Target, 30S ribosomal protein S4 (small subunit ribosomal protein S4) from Archaea: MKRKHKSYSRPKRPFDKARIEKEAGIKEEYGLKNKVEIWKADSRIKSIREKAKKLISSGHEKQKALFERLKKIGFKADSISDVLSLEKEDYLKRRLQTVVFKKRIARSPKHARQMIVHKKILVDGRVINSPSYIVPVEFEEKISVKTKPKAEKTREPEIKND

Starting minibinder: GIMMKFKKFLEKLKKDVRENGFEALAQANIKFDHWIDENSDDINEKIYKKFEKQYKAAAEQLQKELEALAAQ

Modelled complex:
């Protein structure tokens, strides 16, 4: 028997290591600032799933109301089963940062974040500077880039004195 | 610190919901998420789970308060 003093007596935390590595991958893929943004997404999806579980025995009207709200923000929600299958990645895909990148307005998720934070992005004519803003389906085609004011003013004033 | 800053946020959220009803409660998750984003540099996982628990408890209480008022 090999000595058990270090590798065998240490607490095994394989789910912690796997979770940490997965979170690092998600952070990189979605261009997130920090892991808090992942924890928020997970919390929101868990909350949605718990609400769906409480509605299993409820009347169709309450279930339909939940489904309509979720569909408005782009989730697949035609049944309780659909809602229970939602994951944090589904939530992250609805962030303005992700939508701006996927629509090719930005070259990367990090570029999208920079554009949003610097108030370059308009949603339905309003500046939205929160990368975590959840884009309703009806506004997906109403995302635009704020143009620089008076592009002709980038020329030096002295040119006009000639 | 961050603990006091969150306490102040939560009290402001409760006041807003009590004044503006279900419409404000419907926006509470968005406001909490935004507050977390603004303060994320000072929040580790343990602190986040504590704030989430406190927020969820407050949101449930506000829901019950508004439902009780609506039943009058």
């Amino acid at each position: 028997m090999k000595r058990k003093h270090k590798s065998y007596s240490r607490p095994k935390r394989p789910f912690d290591k796997a979770r940490i590595e997965k979170e690092a991958g998600i952070k990189e893929e979605y261009g997130l600032k920090n892991k808090v943004e992942i924890w928020k997404a997970d919390s929101r999806i868990k909350s949605i799933r718990e609400k769906a579980k409480k509605l299993i025995s409820s009347g169709h009207e309450k279930q339909k109301a939940l489904f309509e709200r979720l569909k408005k923000i782009g989730f697949k929600a035609d049944s309780i089963s659909d809602v229970l299958s939602l994951e944090k990645e589904d939530y992250l895909k609805r962030r303005l940062q992700t939508v701006v990148f996927k629509k090719r307005i930005a070259r990367s998720p990090k570029h999208a974040r920079q554009m949003i934070v610097h108030k370059k992005i308009l949603v339905d004519g309003r500046v939205i500077n929160s990368p975590s803003y959840i884009v309703p389906v009806e506004f997906e085609e109403k995302i635009s880039v704020k143009t620089k004011p008076k592009a002709e003013k980038t020329r030096e004033p002295e040119i006009k004195n000639d | 610190g961050i603990m006091m800053k969150f306490k102040k946020f939560l009290e402001k959220l409760k006041k807003d919901v009590r004044e503006n009803g279900f419409e404000a409660l419907a926006q509470a998750n968005i406001k909490f998420d935004h507050w977390i984003d603004e303060n994320s540099d000072d929040i580790n996982e343990k602190i986040y789970k504590k704030f989430e628990k406190q927020y969820k408890a407050a949101a449930e209480q506000l829901q019950k308060e508004l439902e009780a008022l609506a039943a009058q």

All structures and binding changes described here were predicted by a model, not measured.

## Mutant 1: Asp41Arg

Asp41Arg, in a binder loop, reduced predicted binding relative to the starting design. Asp41 had formed a salt bridge with target Lys33, whereas the mutant could not be placed reliably on the target. Arginine probably turned that attraction into repulsion, and the start remained the running best.

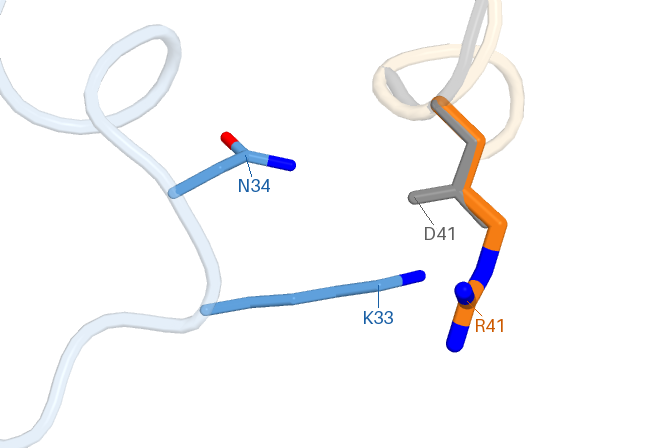
Asp41Arg overlaid on the earlier design's pose, with the old side chain in gray, the new one in orange and target Lys33 and Asn34 in blue. Only one of the repeated predictions is pictured each time, with dashes for its possible hydrogen bonds; a bond that most other predictions lack is treated as absent in the text.

## Mutant 2: Asp33Tyr

Asp33Tyr, in binder helix 2, underperformed the running best in silico. Asp33 had rested against target Lys40 and paired with target Arg44, and its replacement left the binding mode uncertain. This basic patch seemed to suit a small acid better than a bulky, neutral ring.

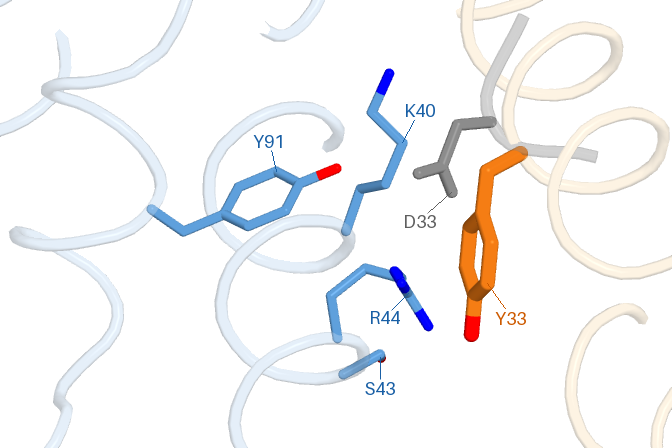
Asp33Tyr with target Lys40, Ser43, Arg44 and Tyr91.

## Mutant 3: Glu52Lys

With Glu52Lys, in binder helix 3, predicted binding was weaker. The glutamate had hydrogen-bonded to target Ser43; the lysine mutant gave no dependable complex. A lysine side chain cannot accept a hydrogen bond when charged, and nearby target Arg44 may also have repelled it.

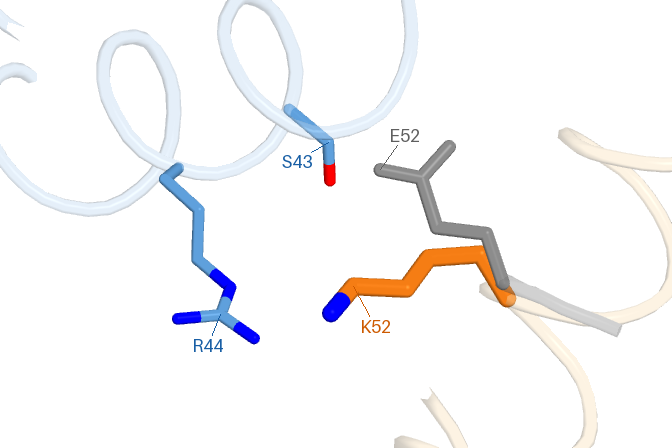
Glu52Lys with target Ser43 and Arg44.

## Mutant 4: Glu52Asp

With Glu52Asp, at the same position, predicted binding was stronger. Aspartate kept the negative charge and the hydrogen bond to target Ser43, which also gained packing from binder Tyr48 and a hydrogen bond from binder Lys56. The shorter acid may have let helix 3 settle closer to the target. This mutant became the running best.

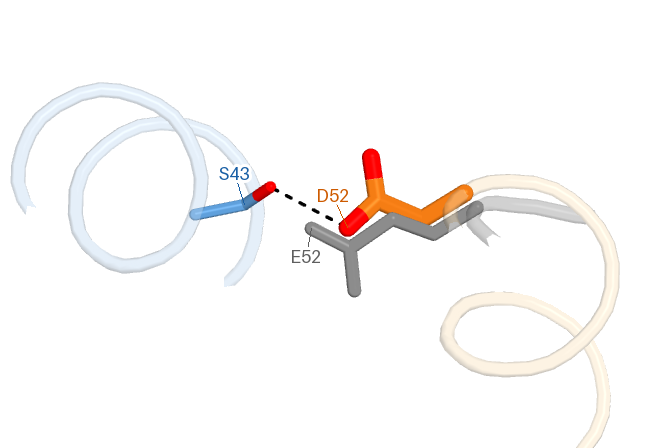
Glu52Asp with target Ser43.

## Mutant 5: Asp33Trp/Lys56Asn

Asp33Trp/Lys56Asn, spanning binder helices 2 and 3, sharply reduced predicted binding. In the running best, Asp33 lay against target Lys40, and Lys56 hydrogen-bonded to target Ser43 and Ser47. No trustworthy arrangement emerged for the mutant. Tryptophan may have been too large, or asparagine too short to reach both serines, but their effects could not be separated.

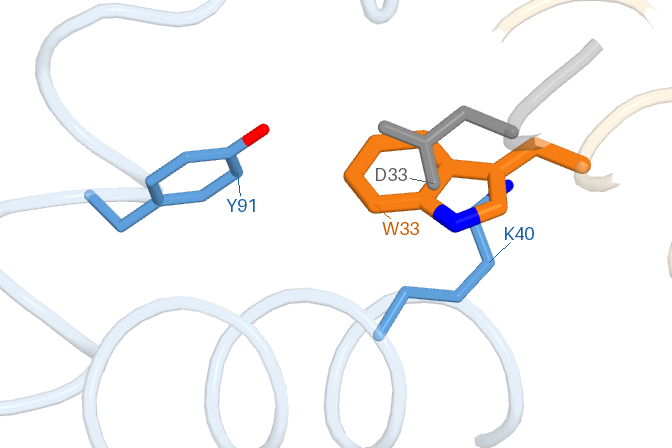
Asp33Trp with target Lys40 and Tyr91.

## Mutant 6: Tyr48Asp/Lys56Leu

Tyr48Asp/Lys56Leu, both in binder helix 3, was expected to hurt binding badly. Tyr48 had covered target Trp39, Lys40 and Ser43, while Lys56 bonded to target Ser43 and Ser47. The mutant's position on the target was unresolved. It lacked both an aromatic surface and a hydrogen-bond donor, and either loss could have been responsible.

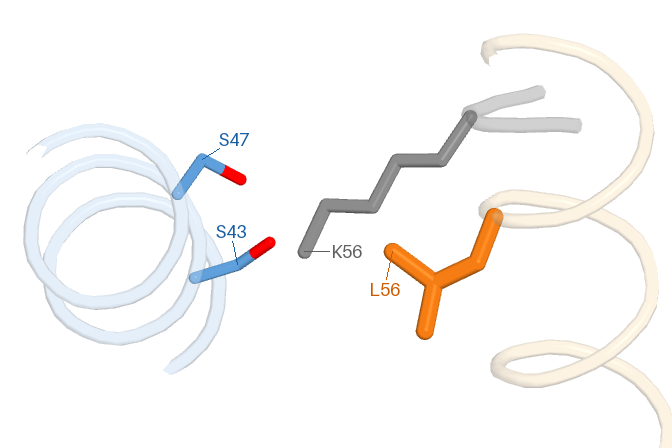
Lys56Leu overlaid on the earlier pose, with target Ser43 and Ser47.

## Mutant 7: Asp37Tyr/Tyr48Phe

Asp37Tyr/Tyr48Phe, in binder helices 2 and 3, outperformed the running best in silico. Asp37 had made a salt bridge to target Lys40 and a hydrogen bond to target Ser132, but sat near the like charge of target Glu37. Tyr37 instead nestled against target Lys33, Arg113, Val117 and Pro131, with a backbone hydrogen bond to Lys33. Phe48 retained the packing on target Trp39, Lys40 and Ser43. Elsewhere, binder Asp33 gained a salt bridge to target Lys40, and binder Lys56 came near the similarly charged target Arg44.

Broader packing and relief of repulsion at position 37 offered a plausible explanation, although neither mutation was made alone. Both were carried forward.

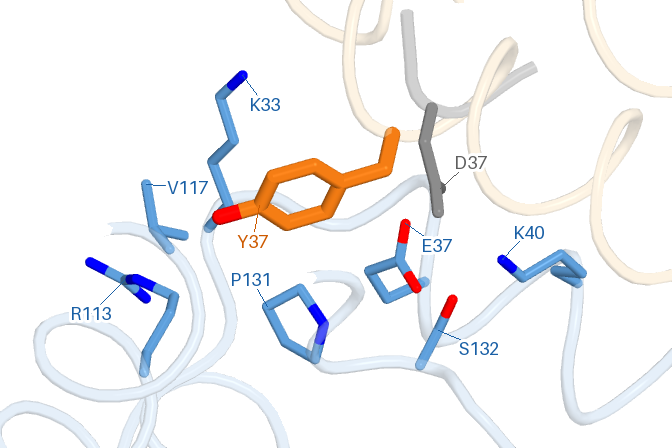
Asp37Tyr with target Lys33, Glu37, Lys40, Arg113, Val117, Pro131 and Ser132.

## Mutant 8: Tyr37Ile

Tyr37Ile, in binder helix 2, made predicted binding much weaker. Tyrosine had reached target Lys33, Arg113, Val117 and Pro131, but with isoleucine the model found no convincing fit. Hydrophobicity alone was apparently insufficient, as the shorter, branched side chain offered neither the ring's reach nor its hydroxyl.

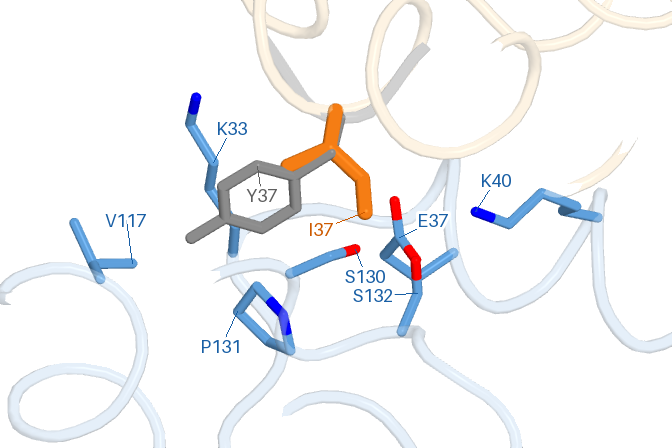
Tyr37Ile overlaid on the earlier pose, with target residues including Lys33, Val117 and Pro131.

## Mutant 9: His34Gln

His34Gln, also in binder helix 2, underperformed in silico. Histidine had only grazed target Asn129 and Ser130, and glutamine brushed those residues and target Pro131 just as lightly. Binder Ile36 and Phe48 picked up contact with target Val36, while Phe48 lost contact with target Ser43. These small changes did not clearly explain the result.

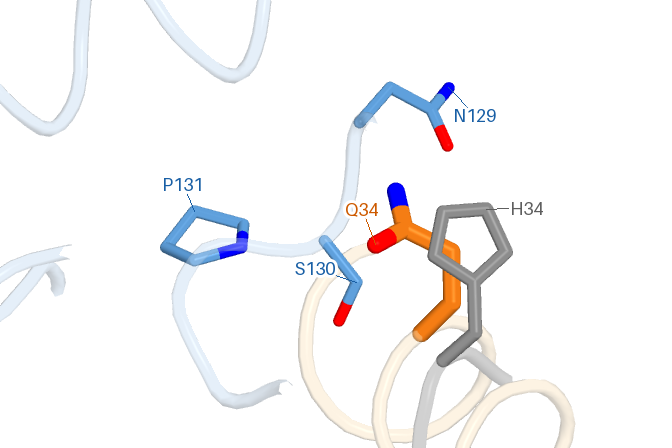
His34Gln with target Asn129, Ser130 and Pro131.

## Mutant 10: Lys56Tyr

Lys56Tyr, in binder helix 3, greatly reduced predicted binding. Lysine had hydrogen-bonded to target Ser43 and Ser47 despite the nearby positive charge of target Arg44. Tyrosine leaned on Arg44 and Ser47 instead, and the binder shifted.

Binder Asp33 lost its packing on target Lys40 and its salt bridge to target Arg44, and binder Tyr37 lost its backbone hydrogen bond to target Lys33. Binder Phe48 and Asp52 gained packing on target Val36 and Ser43, respectively, and binder Lys49 formed a salt bridge with target Asp42. These gains apparently could not offset the lost serine bonds and the disruption along helix 2.

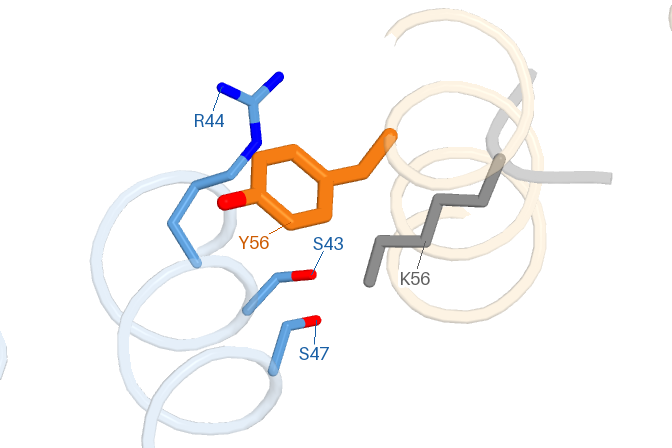
Lys56Tyr with target Ser43, Arg44 and Ser47.

## Mutant 11: Asn29Glu

Asn29Glu, in binder helix 2, improved predicted binding. Asn29 had no consistent partner in the running best, whereas glutamate lay along target Arg44 and formed a salt bridge with it. Added length and negative charge probably worked together to engage the arginine. The mutation joined the running best.

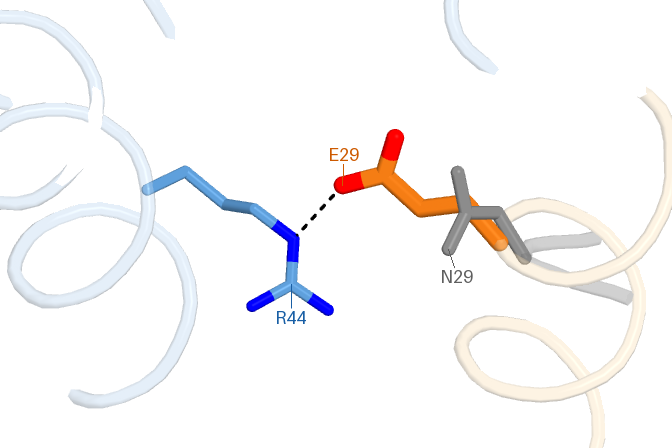
Asn29Glu with target Arg44.

## Mutant 12: Glu45Asp

Glu45Asp, in binder helix 3, underperformed by a wide margin in silico. Glu45 had formed a salt bridge with target Arg19 and packed against target Trp39, and shortening it left no reliable bound structure. Since the charge was preserved, the likely problem was reach.

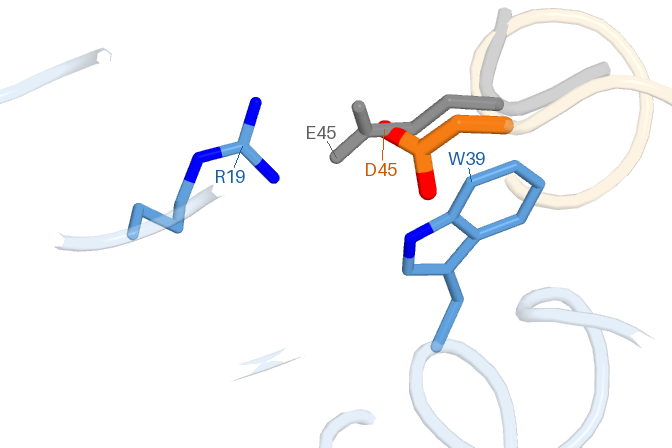
Glu45Asp overlaid on the earlier pose, with target Arg19 and Trp39.

## Mutant 13: Asn44Met

Asn44Met, in the loop before binder helix 3, was expected to hurt binding severely. Asn44 had only skimmed target Trp39, so its contacts did not account for the mutant's uncertain placement. Asparagine often stabilizes turns and helix starts, and it may have had such a role here.

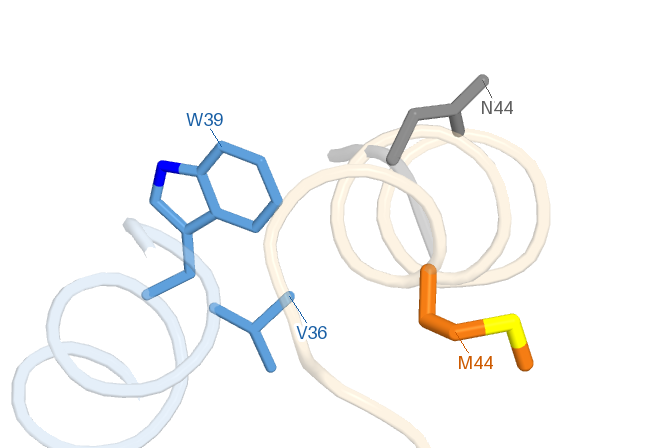
Asn44Met overlaid on the earlier pose, with target Val36 and Trp39.

## Mutant 14: Glu29Ala/Asp52Thr

For Glu29Ala/Asp52Thr, in binder helices 2 and 3, predicted binding was far weaker. Both acids had formed salt bridges with target Arg44 in the running best, and Asp52 also bonded to target Ser43. Without them, the model did not settle on a credible complex. Loss of charge around Arg44 was a likely cause, though each mutation's share was unknown.

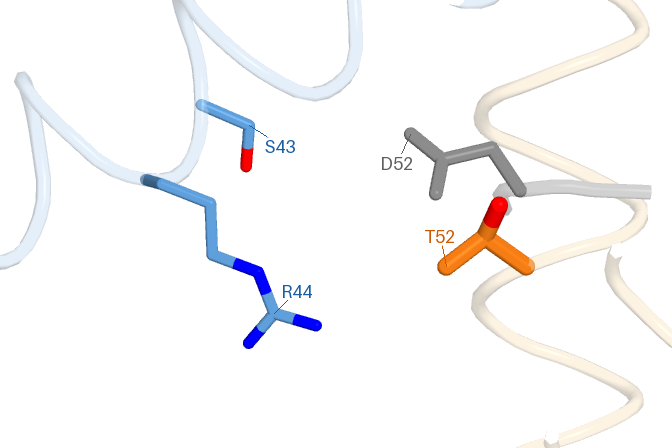
Asp52Thr with target Ser43 and Arg44.

## Mutant 15: Glu29Asp

Glu29Asp, in binder helix 2, reduced predicted binding. Glutamate's packing and salt bridge with target Arg44 disappeared, and aspartate found no lasting contact. Like the original asparagine, it seemed too short to hold the arginine steadily.

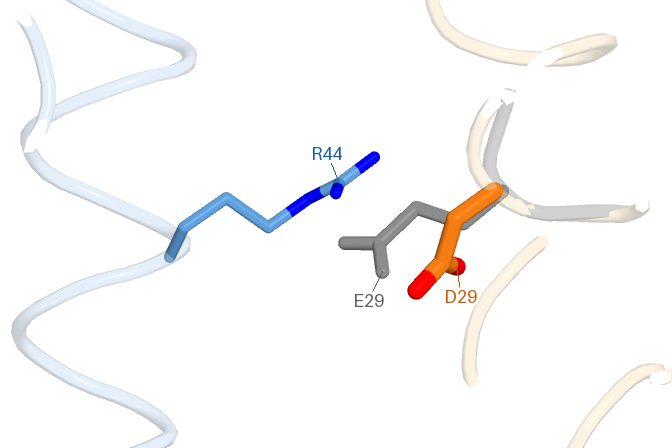
Glu29Asp with target Arg44.

## Mutant 16: Phe48Ile

Phe48Ile, in binder helix 3, heavily underperformed the running best in silico. The phenyl ring had rested on target Trp39 and Lys40, while the isoleucine mutant had no well-defined placement. Tyrosine and phenylalanine had both packed here, suggesting a need for a broad aromatic face.

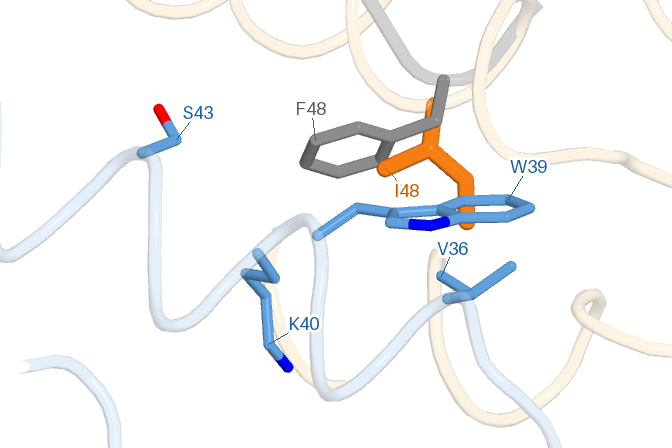
Phe48Ile overlaid on the earlier pose, with target Val36, Trp39, Lys40 and Ser43.

## Overall best design

Mutant 11 was the overall best, carrying Asn29Glu/Asp37Tyr/Tyr48Phe/Glu52Asp. Its interface was modelled with confidence, and its predicted binding was far stronger than the start's.

Final sequence: GIMMKFKKFLEKLKKDVRENGFEALAQAEIKFDHWIYENSDDINEKIFKKFDKQYKAAAEQLQKELEALAAQ

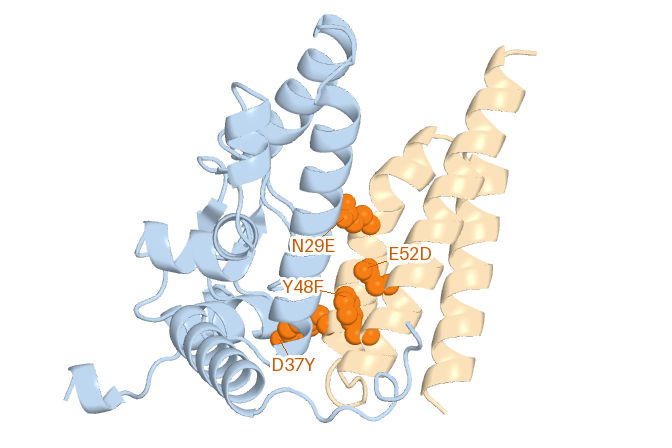
The final complex, with the target in pale blue, the binder in pale orange and side chains that differ from the start as orange spheres.

## What the predictions favored

The predictions favored acids around the target's basic helix, with binder Glu29, Asp33 and Asp52 all pairing with target Arg44, and Asp33 also with target Lys40. Preferred length depended on the site: glutamate at binder position 29 and at position 45, which reached target Arg19, but aspartate at position 52.

Aromatic rings were favored at two binder positions: tyrosine at 37, against target Lys33, Arg113, Val117 and Pro131, and phenylalanine or tyrosine at 48, against target Trp39 and Lys40. Binder Lys56 supplied hydrogen bonds to target Ser43 and Ser47. In the final binder's loop, polar Ser40 and Asp41 bonded to target Asn34, and hydrophobic Ile43 lay against target Val36.

In the binder, the predictions argued against positive charge at 41 or 52, bulky rings at 33 or 56, isoleucine at 37 or 48, and shorter acids at 29 or 45. They also favored keeping His34 and Asn44, where even lightly contacting residues proved sensitive to mutation.